# Sequence changes in an antibody Fv designed against a bacterial CSD domain-containing protein

Target, a bacterial cold-shock domain (CSD) sequence: MEHGTVKWFNAEKGYGFITREDGSDVFVHFSAIQGDGYKTLEEGQSVTFDIEESDRGPQAVNVVKD

Starting Fv: VH: QVQLVQSGAEVKKPGASVKVSCKGSGYTFSYSVFHWVRQAPGQRLEWIGEINVLIDTAKYNQKFKGRVTLTVDISASTAYMELSSLRSEDTAVYYCARLDLLELQQIWGQGTLVTVSS VL: DVVMTQSPLSLPVTPGEPASISCRSSQSLPFSNGNFDYNWYLQKPGQSPQLLIYGISKRQSGVPDRFSGSGSGTDFTLKISRVEAEDVGVYYCMQDLRFPATFGQGTKVEIK

The predicted pose of the binder on its target:
């Protein structure tokens, strides 16, 4: 489980990036956003998430708005 | 510097297919959205489709209605566009363009002329 | 499809003078927090297109600061504060917010 800050998120396309505490960036798809509300994020928003590794690179999963 | 190199010019007959490659280097391939765009002689740029490498998801301009397939080969750092059932009006220069999702930069390949004639 | 309409279609310029190109979308486009949703490209003679401006007003790295973009709603503008001879070519606006992405018809900038 990690904390990070939304770098940018395109609500129309449904994806963006989160800046991790170590300064690296990780991809986030809207489907990884938890909760019952809108599946969108805003630049600068604090989030909590896990990292899932794949042959396509790391992705944020289980993303919760702080 | 990041570069995209496309496959060479093609001459095809109506009804055939063409597969254009777009090989990149100098970047993390997965953080890419590849756009495919064509330009017929004297015409505006026309968007064919895009493929987001990280989520392996493609979207297509309905104008091409099932004639276009976008794929990637991550191990070869190469994106592909295949256009089937070619017509004379498909004669154009076909471009790939890579959007780097982290650096927020877009670079274009050199273009591939596809000529469709009898 | 969203139609992008550029004005003017031909723009003869004198080096050292400012230039302005307008682009109008056929639909009011929603704003988002994303990038590359409203872009400007230059295609120099015999070359591939190159991105100048993305996200309405952001310059891509390496693009001279004489290029600037602005706009909202349906109306978007590219400005060149002082045209140089190397700026000749065809300029395209493009939207990538509504599916499918669409380009304007182009504005040919040439030295008069």

The site is a β-sheet face bearing W8, Y15, F17, F27 and H29, flanked by loops that carry E12, K13 and R56. The starting Fv lays aliphatic VH side chains on the rings and forms salt bridges with the loops.

Binder residues are marked VH or VL and numbered sequentially along each chain; unmarked residues belong to the target. All structures and binding effects described here are computed, not measured. Each mutant is built on and compared with the working design, initially the starting Fv.

## 1. VH 31, 52, 101 and 102

The VH changes are Y to L at position 31, N to V at 52, L to W at 101 and L to Y at 102. VH Y31 grazes D25 and P58, and VH N52 grazes Y15. Both leucines touch F17, with VH L101 also on W8 and VH L102 on D25.

Predicted binding is about the same, and the changes are dropped. VH V52 gains Y15 and F27, while VH Y102 loses F17 and VH L104 loses W8, so gains and losses may cancel.

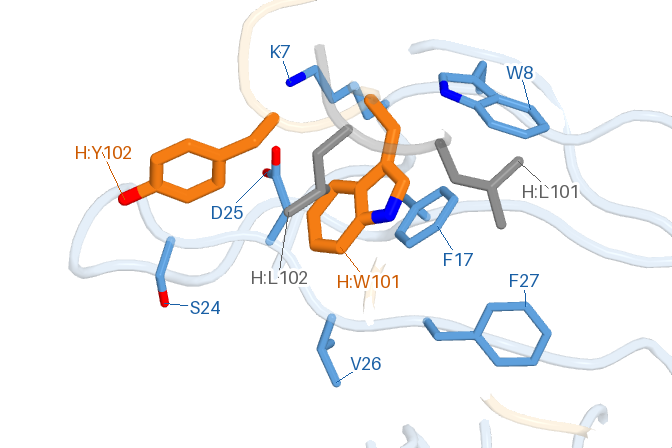
VH L to W at 101 and L to Y at 102 (old side chains gray, new orange), with target W8, F17 and D25 (blue). Here and below, any dashes link polar atoms that lie close in one sampled model; the description keeps to bonds found in a majority of the models.

## 2. VH 30, 54 and 102; VL 34

VH takes S to G at position 30, L to D at 54 and L to H at 102; VL takes G to Q at 34. Beforehand, VH S30 hydrogen-bonds to the R56 backbone, VH L54 touches F27 and R56, VH L102 touches F17 and D25, and VL G34 skims F9 and N10.

Predicted affinity hardly moves, so the working design stands. Hydrogen bonds form to Q59, D25 and N10, perhaps offsetting the contacts lost at R56.

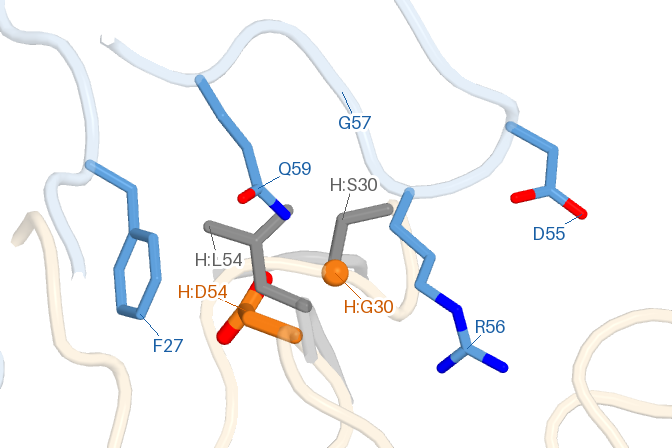
VH L to D at 54 and S to G at 30, with target F27, R56 and Q59.

## 3. VH 52

The change is N to K at VH position 52, where asparagine just reaches Y15.

The mutant performs comparably in silico and is not kept. Lysine rests on Y15, and K13 trades its salt bridge with VH E50 for one with VL D37, plausibly an even exchange.

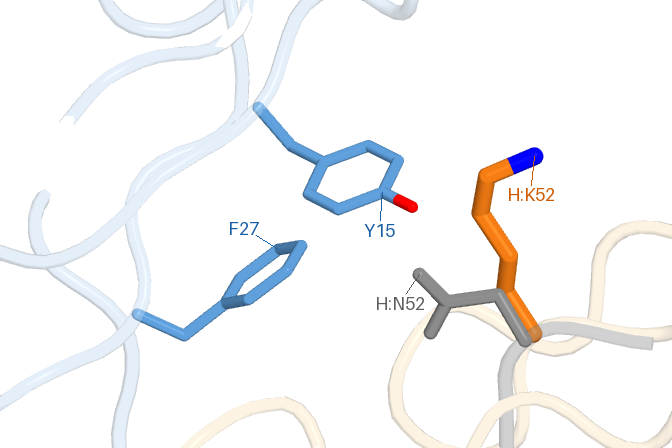
VH N to K at 52, with target Y15 and F27.

## 4. VH 50 and 101; VL 33 and 34

VH takes E to L at position 50 and L to F at 101; VL takes N to F at 33 and G to I at 34. VH E50 pairs with K13, VH L101 covers W8 and F17, and both VL residues brush F9 and N10.

This mutant is predicted to bind far more weakly and is discarded. It cannot be placed reliably on the target, so contacts cannot explain the loss.

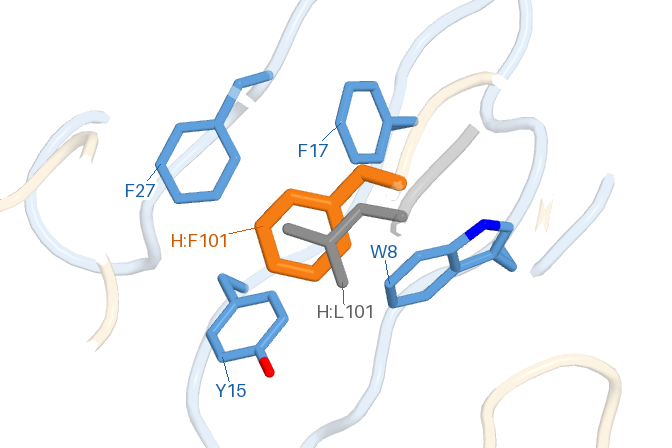
VH L to F at 101, with target W8, Y15, F17 and F27.

## 5. VL 37

D to L at VL position 37 replaces an aspartate with no lasting target contact.

Predicted binding is stronger, and this becomes the working design. The leucine only grazes N10, but VH L54 gains G57, VH L101 gains F27, and VL N33 hydrogen-bonds to E43. Removing a charge that is costly to desolvate may let the surrounding loops settle closer.

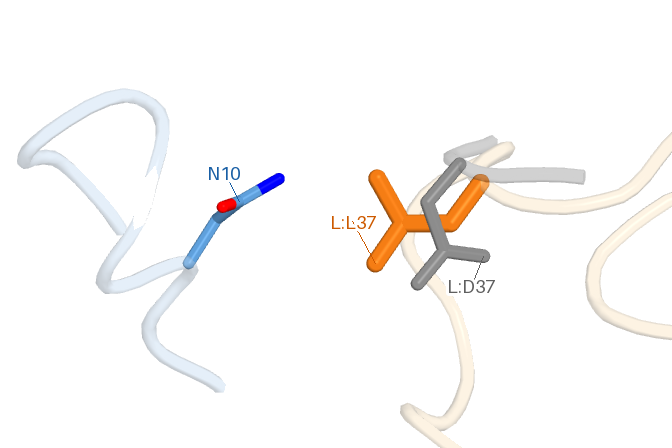
VL D to L at 37, with target N10.

## 6. VH 50 and 102; VL 33 and 98

VH takes E to D at position 50 and L to V at 102; VL takes N to F at 33 and R to K at 98. The old residues contact K13, F17, E43 and E12, respectively.

Predicted affinity is far lower, and none is retained. Valine touches F17 and D25, but the replaced residues' salt bridges to K13 and E12 and hydrogen bond to E43 disappear. These losses may add up, although no single change can be blamed.

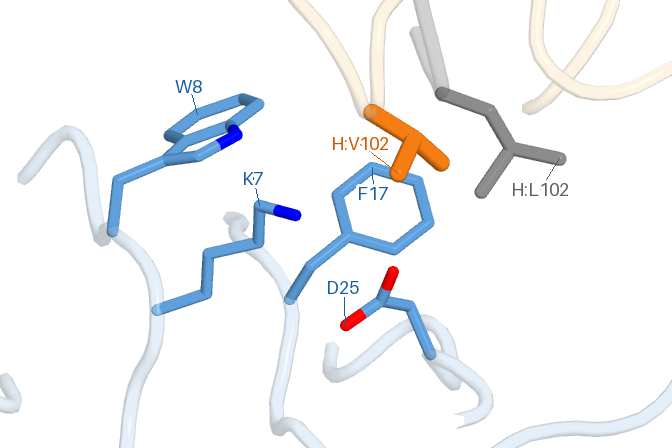
VH L to V at 102, with target W8, F17 and D25.

## 7. VH 54 and 55

The VH changes are L to V at position 54 and I to L at 55. VH L54 touches F27, R56, G57 and Q59, while VH I55 lies against F27 and H29.

The pair outperforms the working design in silico and is carried forward. Valine keeps F27 and Q59, and leucine keeps F27 and H29. VH Y31 gains F27 as VH S30 loses its hydrogen bond to R56. A better fit around F27 is a possible cause, arising from either change or both.

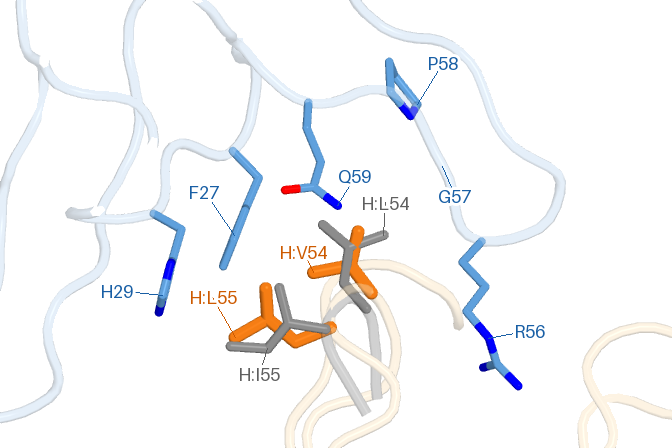
VH L to V at 54 and I to L at 55, with target F27, H29 and Q59.

## 8. VH 52

N to L at VH position 52 replaces an amide in marginal contact with Y15 and F27.

The mutant is predicted to bind more tightly and becomes the working design. Leucine sits against both rings, which probably suit a nonpolar side chain of about the same size better than the amide.

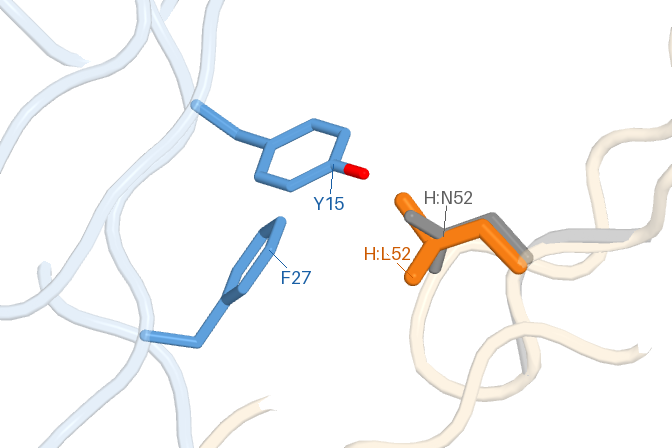
VH N to L at 52, with target Y15 and F27.

## 9. VH 28, 30 and 105; VL 97

VH takes T to R at position 28, S to T at 30 and Q to L at 105; VL takes L to S at 97. VH S30 touches R56 and VL L97 touches E12; the other two lack persistent contacts.

Predicted affinity is higher, and all four are adopted. VH R28 lies on P58, VH T30 restores the hydrogen bond to the R56 backbone, and VL L37 reaches E12 as VL S97 recedes. VH L105 stays clear of the target. A firmer hold on the R56 loop may contribute, but the individual effects are unresolved.

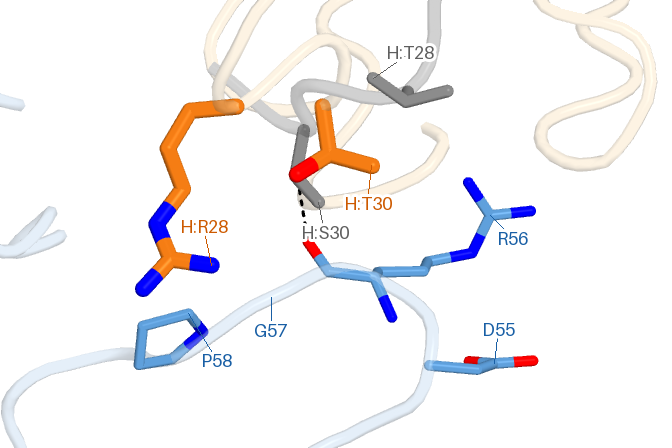
VH S to T at 30 and T to R at 28, with target R56 and P58.

## 10. VH 55

The change is L to Y at VH position 55, where leucine meets F27 and H29.

Predicted binding is weaker, so leucine stays. Tyrosine keeps both contacts and hydrogen-bonds to H29 and S31, yet VH L104 loses W8. Accommodating the ring may cost more than the new bonds return.

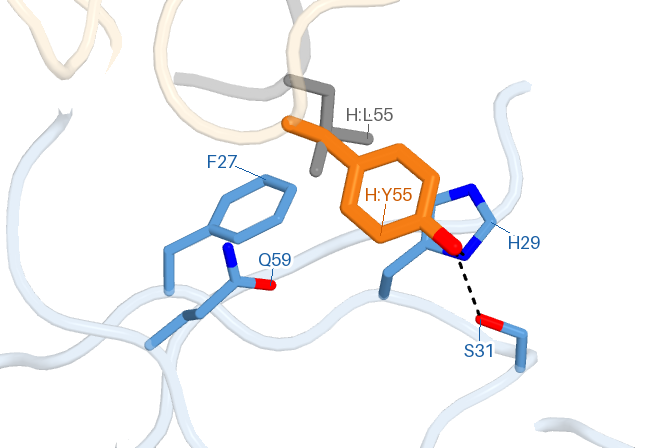
VH L to Y at 55, with target F27, H29 and S31.

## 11. VH 54

V to F at VH position 54 enlarges a side chain resting on F27 and Q59.

Predicted affinity is similar, and valine remains. Phenylalanine adds R56 and G57, but VH Y31 loses its F27 packing and its hydrogen bonds to the F27 and P58 backbone, which may cancel the gain.

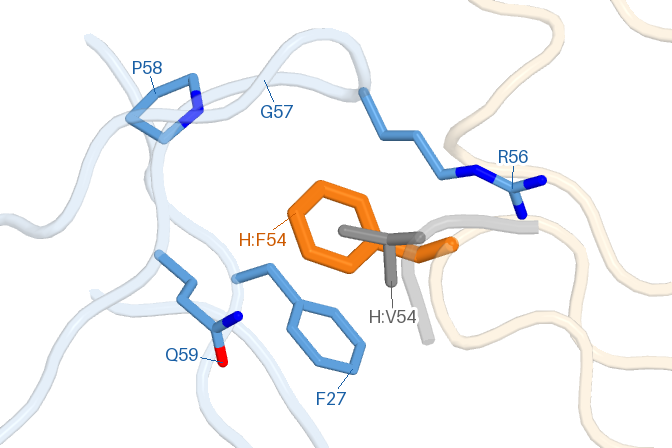
VH V to F at 54, with target F27, R56, G57 and Q59.

## 12. VH 31, 54 and 101; VL 30

VH takes Y to F at position 31, V to D at 54 and L to M at 101; VL takes P to Y at 30. VH Y31 contacts F17, V26, F27 and P58, and VH V54 touches F27 and Q59. VH L101 spans W8, Y15 and F17, while VL P30 skims E12.

The mutant is predicted to bind far worse and is dropped. Methionine retains all three rings and VL Y30 meets E12, but VH F31 keeps only F17 and VH D54 puts a charge beside F27. Losing the VH Y31 hydroxyl and its hydrogen bonds is a plausible cause, though it is not tested alone.

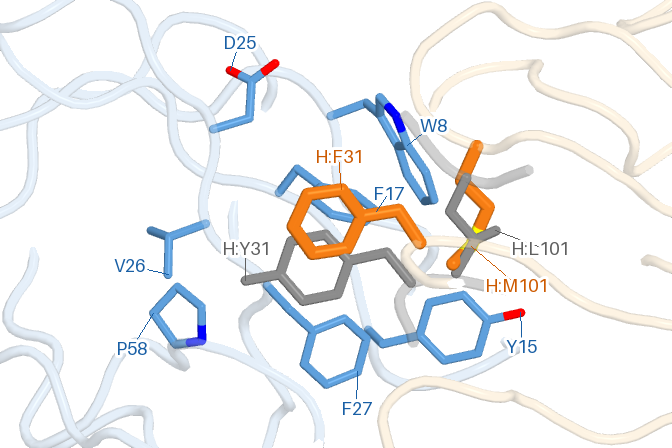
VH Y to F at 31 and L to M at 101, with target W8, F17, F27 and P58.

## 13. VH 30; VL 34

The changes are T to S at VH position 30, which hydrogen-bonds to the R56 backbone, and G to Y at VL position 34, which brushes N10.

Predicted binding holds level, and neither is kept. Serine preserves the bond, suggesting that either hydroxyl serves. VL Y34 gains a hydrogen bond to E43, while VL L37 loses N10.

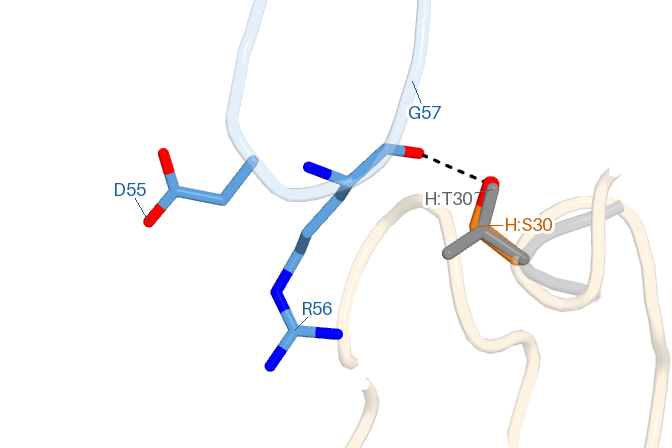
VH T to S at 30, with target D55, R56 and G57.

## 14. VH 50

E to D at VH position 50 shortens an acid that pairs with K13.

The mutant is predicted to bind about equally well; glutamate stays. The salt bridge is lost and VH K59 lies near the like-charged K13, but a new backbone hydrogen bond between VL D96 and K13 may compensate.

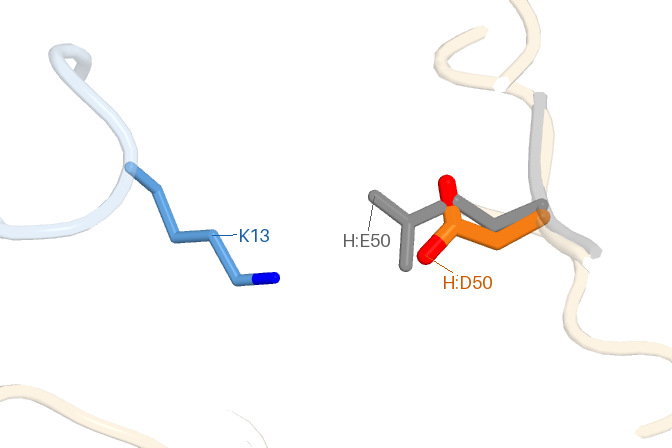
VH E to D at 50, with target K13.

## 15. VH 101

L to W at VH position 101 replaces the leucine spanning W8, Y15 and F17.

It underperforms by a wide margin in silico and is rejected. Tryptophan keeps W8 and F17 but not Y15, the Fv shifts, and VH L104 leaves W8. Mutant 1 tolerates the same change among different neighbors, so room for the indole probably depends on its surroundings.

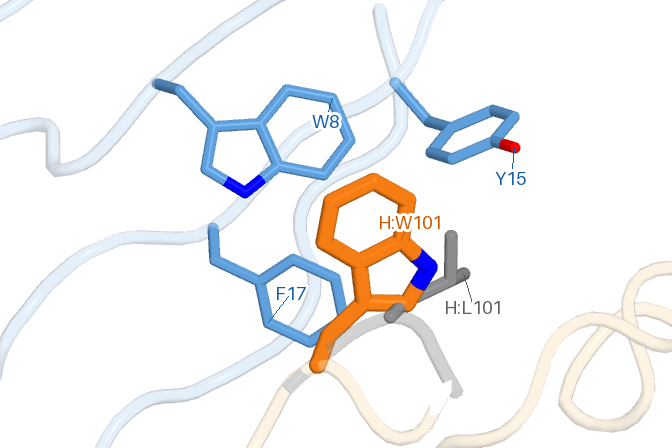
VH L to W at 101, with target W8, Y15 and F17.

## 16. VH 52

The change is L to W at VH position 52, which sits against Y15 and F27.

Predicted affinity is lower, and leucine is retained. Tryptophan touches both rings, but VH L101 trades W8 for F27, suggesting that the extra bulk disturbs neighboring packing.

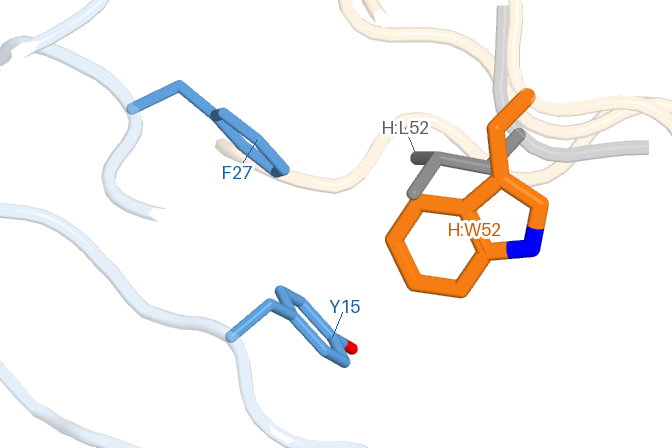
VH L to W at 52, with target Y15 and F27.

## 17. VL 32

S to R at VL position 32 replaces a serine in glancing contact with E12.

Predicted binding is essentially unchanged, and the working design stands. Arginine merely brushes E42 and forms no salt bridge, probably remaining exposed to solvent.

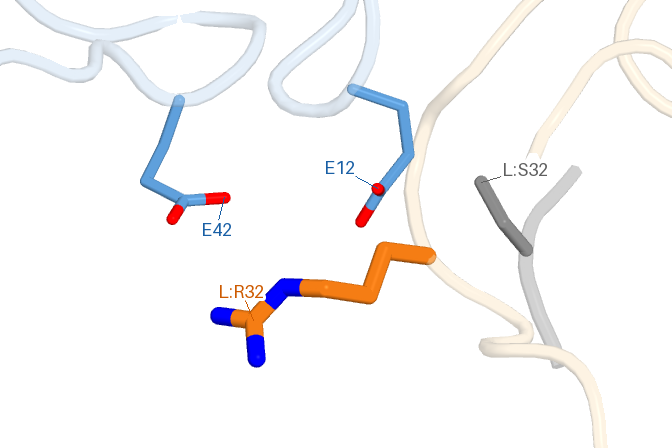
VL S to R at 32, with target E12 and E42.

## 18. VH 52

L to Q at VH position 52 replaces the leucine on Y15 and F27.

The mutant is predicted to bind more weakly and is not adopted. Glutamine reaches both rings, but VH T30 and VH Y31 lose hydrogen bonds to the backbone of R56 and F27, respectively. As with asparagine, an amide seems less suited to this nonpolar patch.

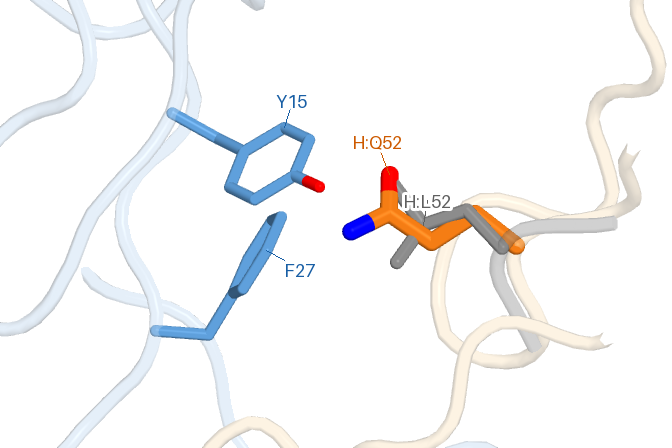
VH L to Q at 52, with target Y15 and F27.

## What the target wants from a binder

The best design is mutant 9: VH: QVQLVQSGAEVKKPGASVKVSCKGSGYRFTYSVFHWVRQAPGQRLEWIGEILVVLDTAKYNQKFKGRVTLTVDISASTAYMELSSLRSEDTAVYYCARLDLLELLQIWGQGTLVTVSS VL: DVVMTQSPLSLPVTPGEPASISCRSSQSLPFSNGNFLYNWYLQKPGQSPQLLIYGISKRQSGVPDRFSGSGSGTDFTLKISRVEAEDVGVYYCMQDSRFPATFGQGTKVEIK

It combines the changes of mutants 5, 7, 8 and 9, has a confidently modelled interface, and is predicted to bind far better than the starting Fv.

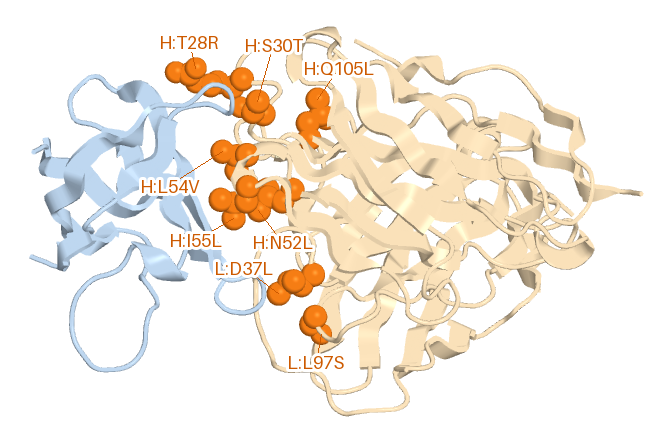
The final complex, with the target pale blue, the binder pale orange and side chains that differ from the start as orange spheres.

The predictions favor medium-sized aliphatic side chains over the aromatic face. The clearest cases are VH L52 on Y15 and F27, VH L55 on F27 and H29, and VH L101 on W8, Y15 and F17. VH V54, VH L102 and VH L104 complete this layer, and leucine is preferred to aspartate at VL 37, beside N10, E12 and K13.

Polar contacts surround this core. VH Y31 hydrogen-bonds to the F27 and P58 backbone. R56 is held by a small hydroxyl residue at VH 30, the VH V53 backbone and the acidic VH D56. K13 pairs with VL D96 and VH E50, although the latter bridge appears dispensable.

The predictions disfavor tryptophan at VH 52 or VH 101 in this design, tyrosine at VH 55, and amides at VH 52. They also caution against adding contacts that cost a neighbor its own.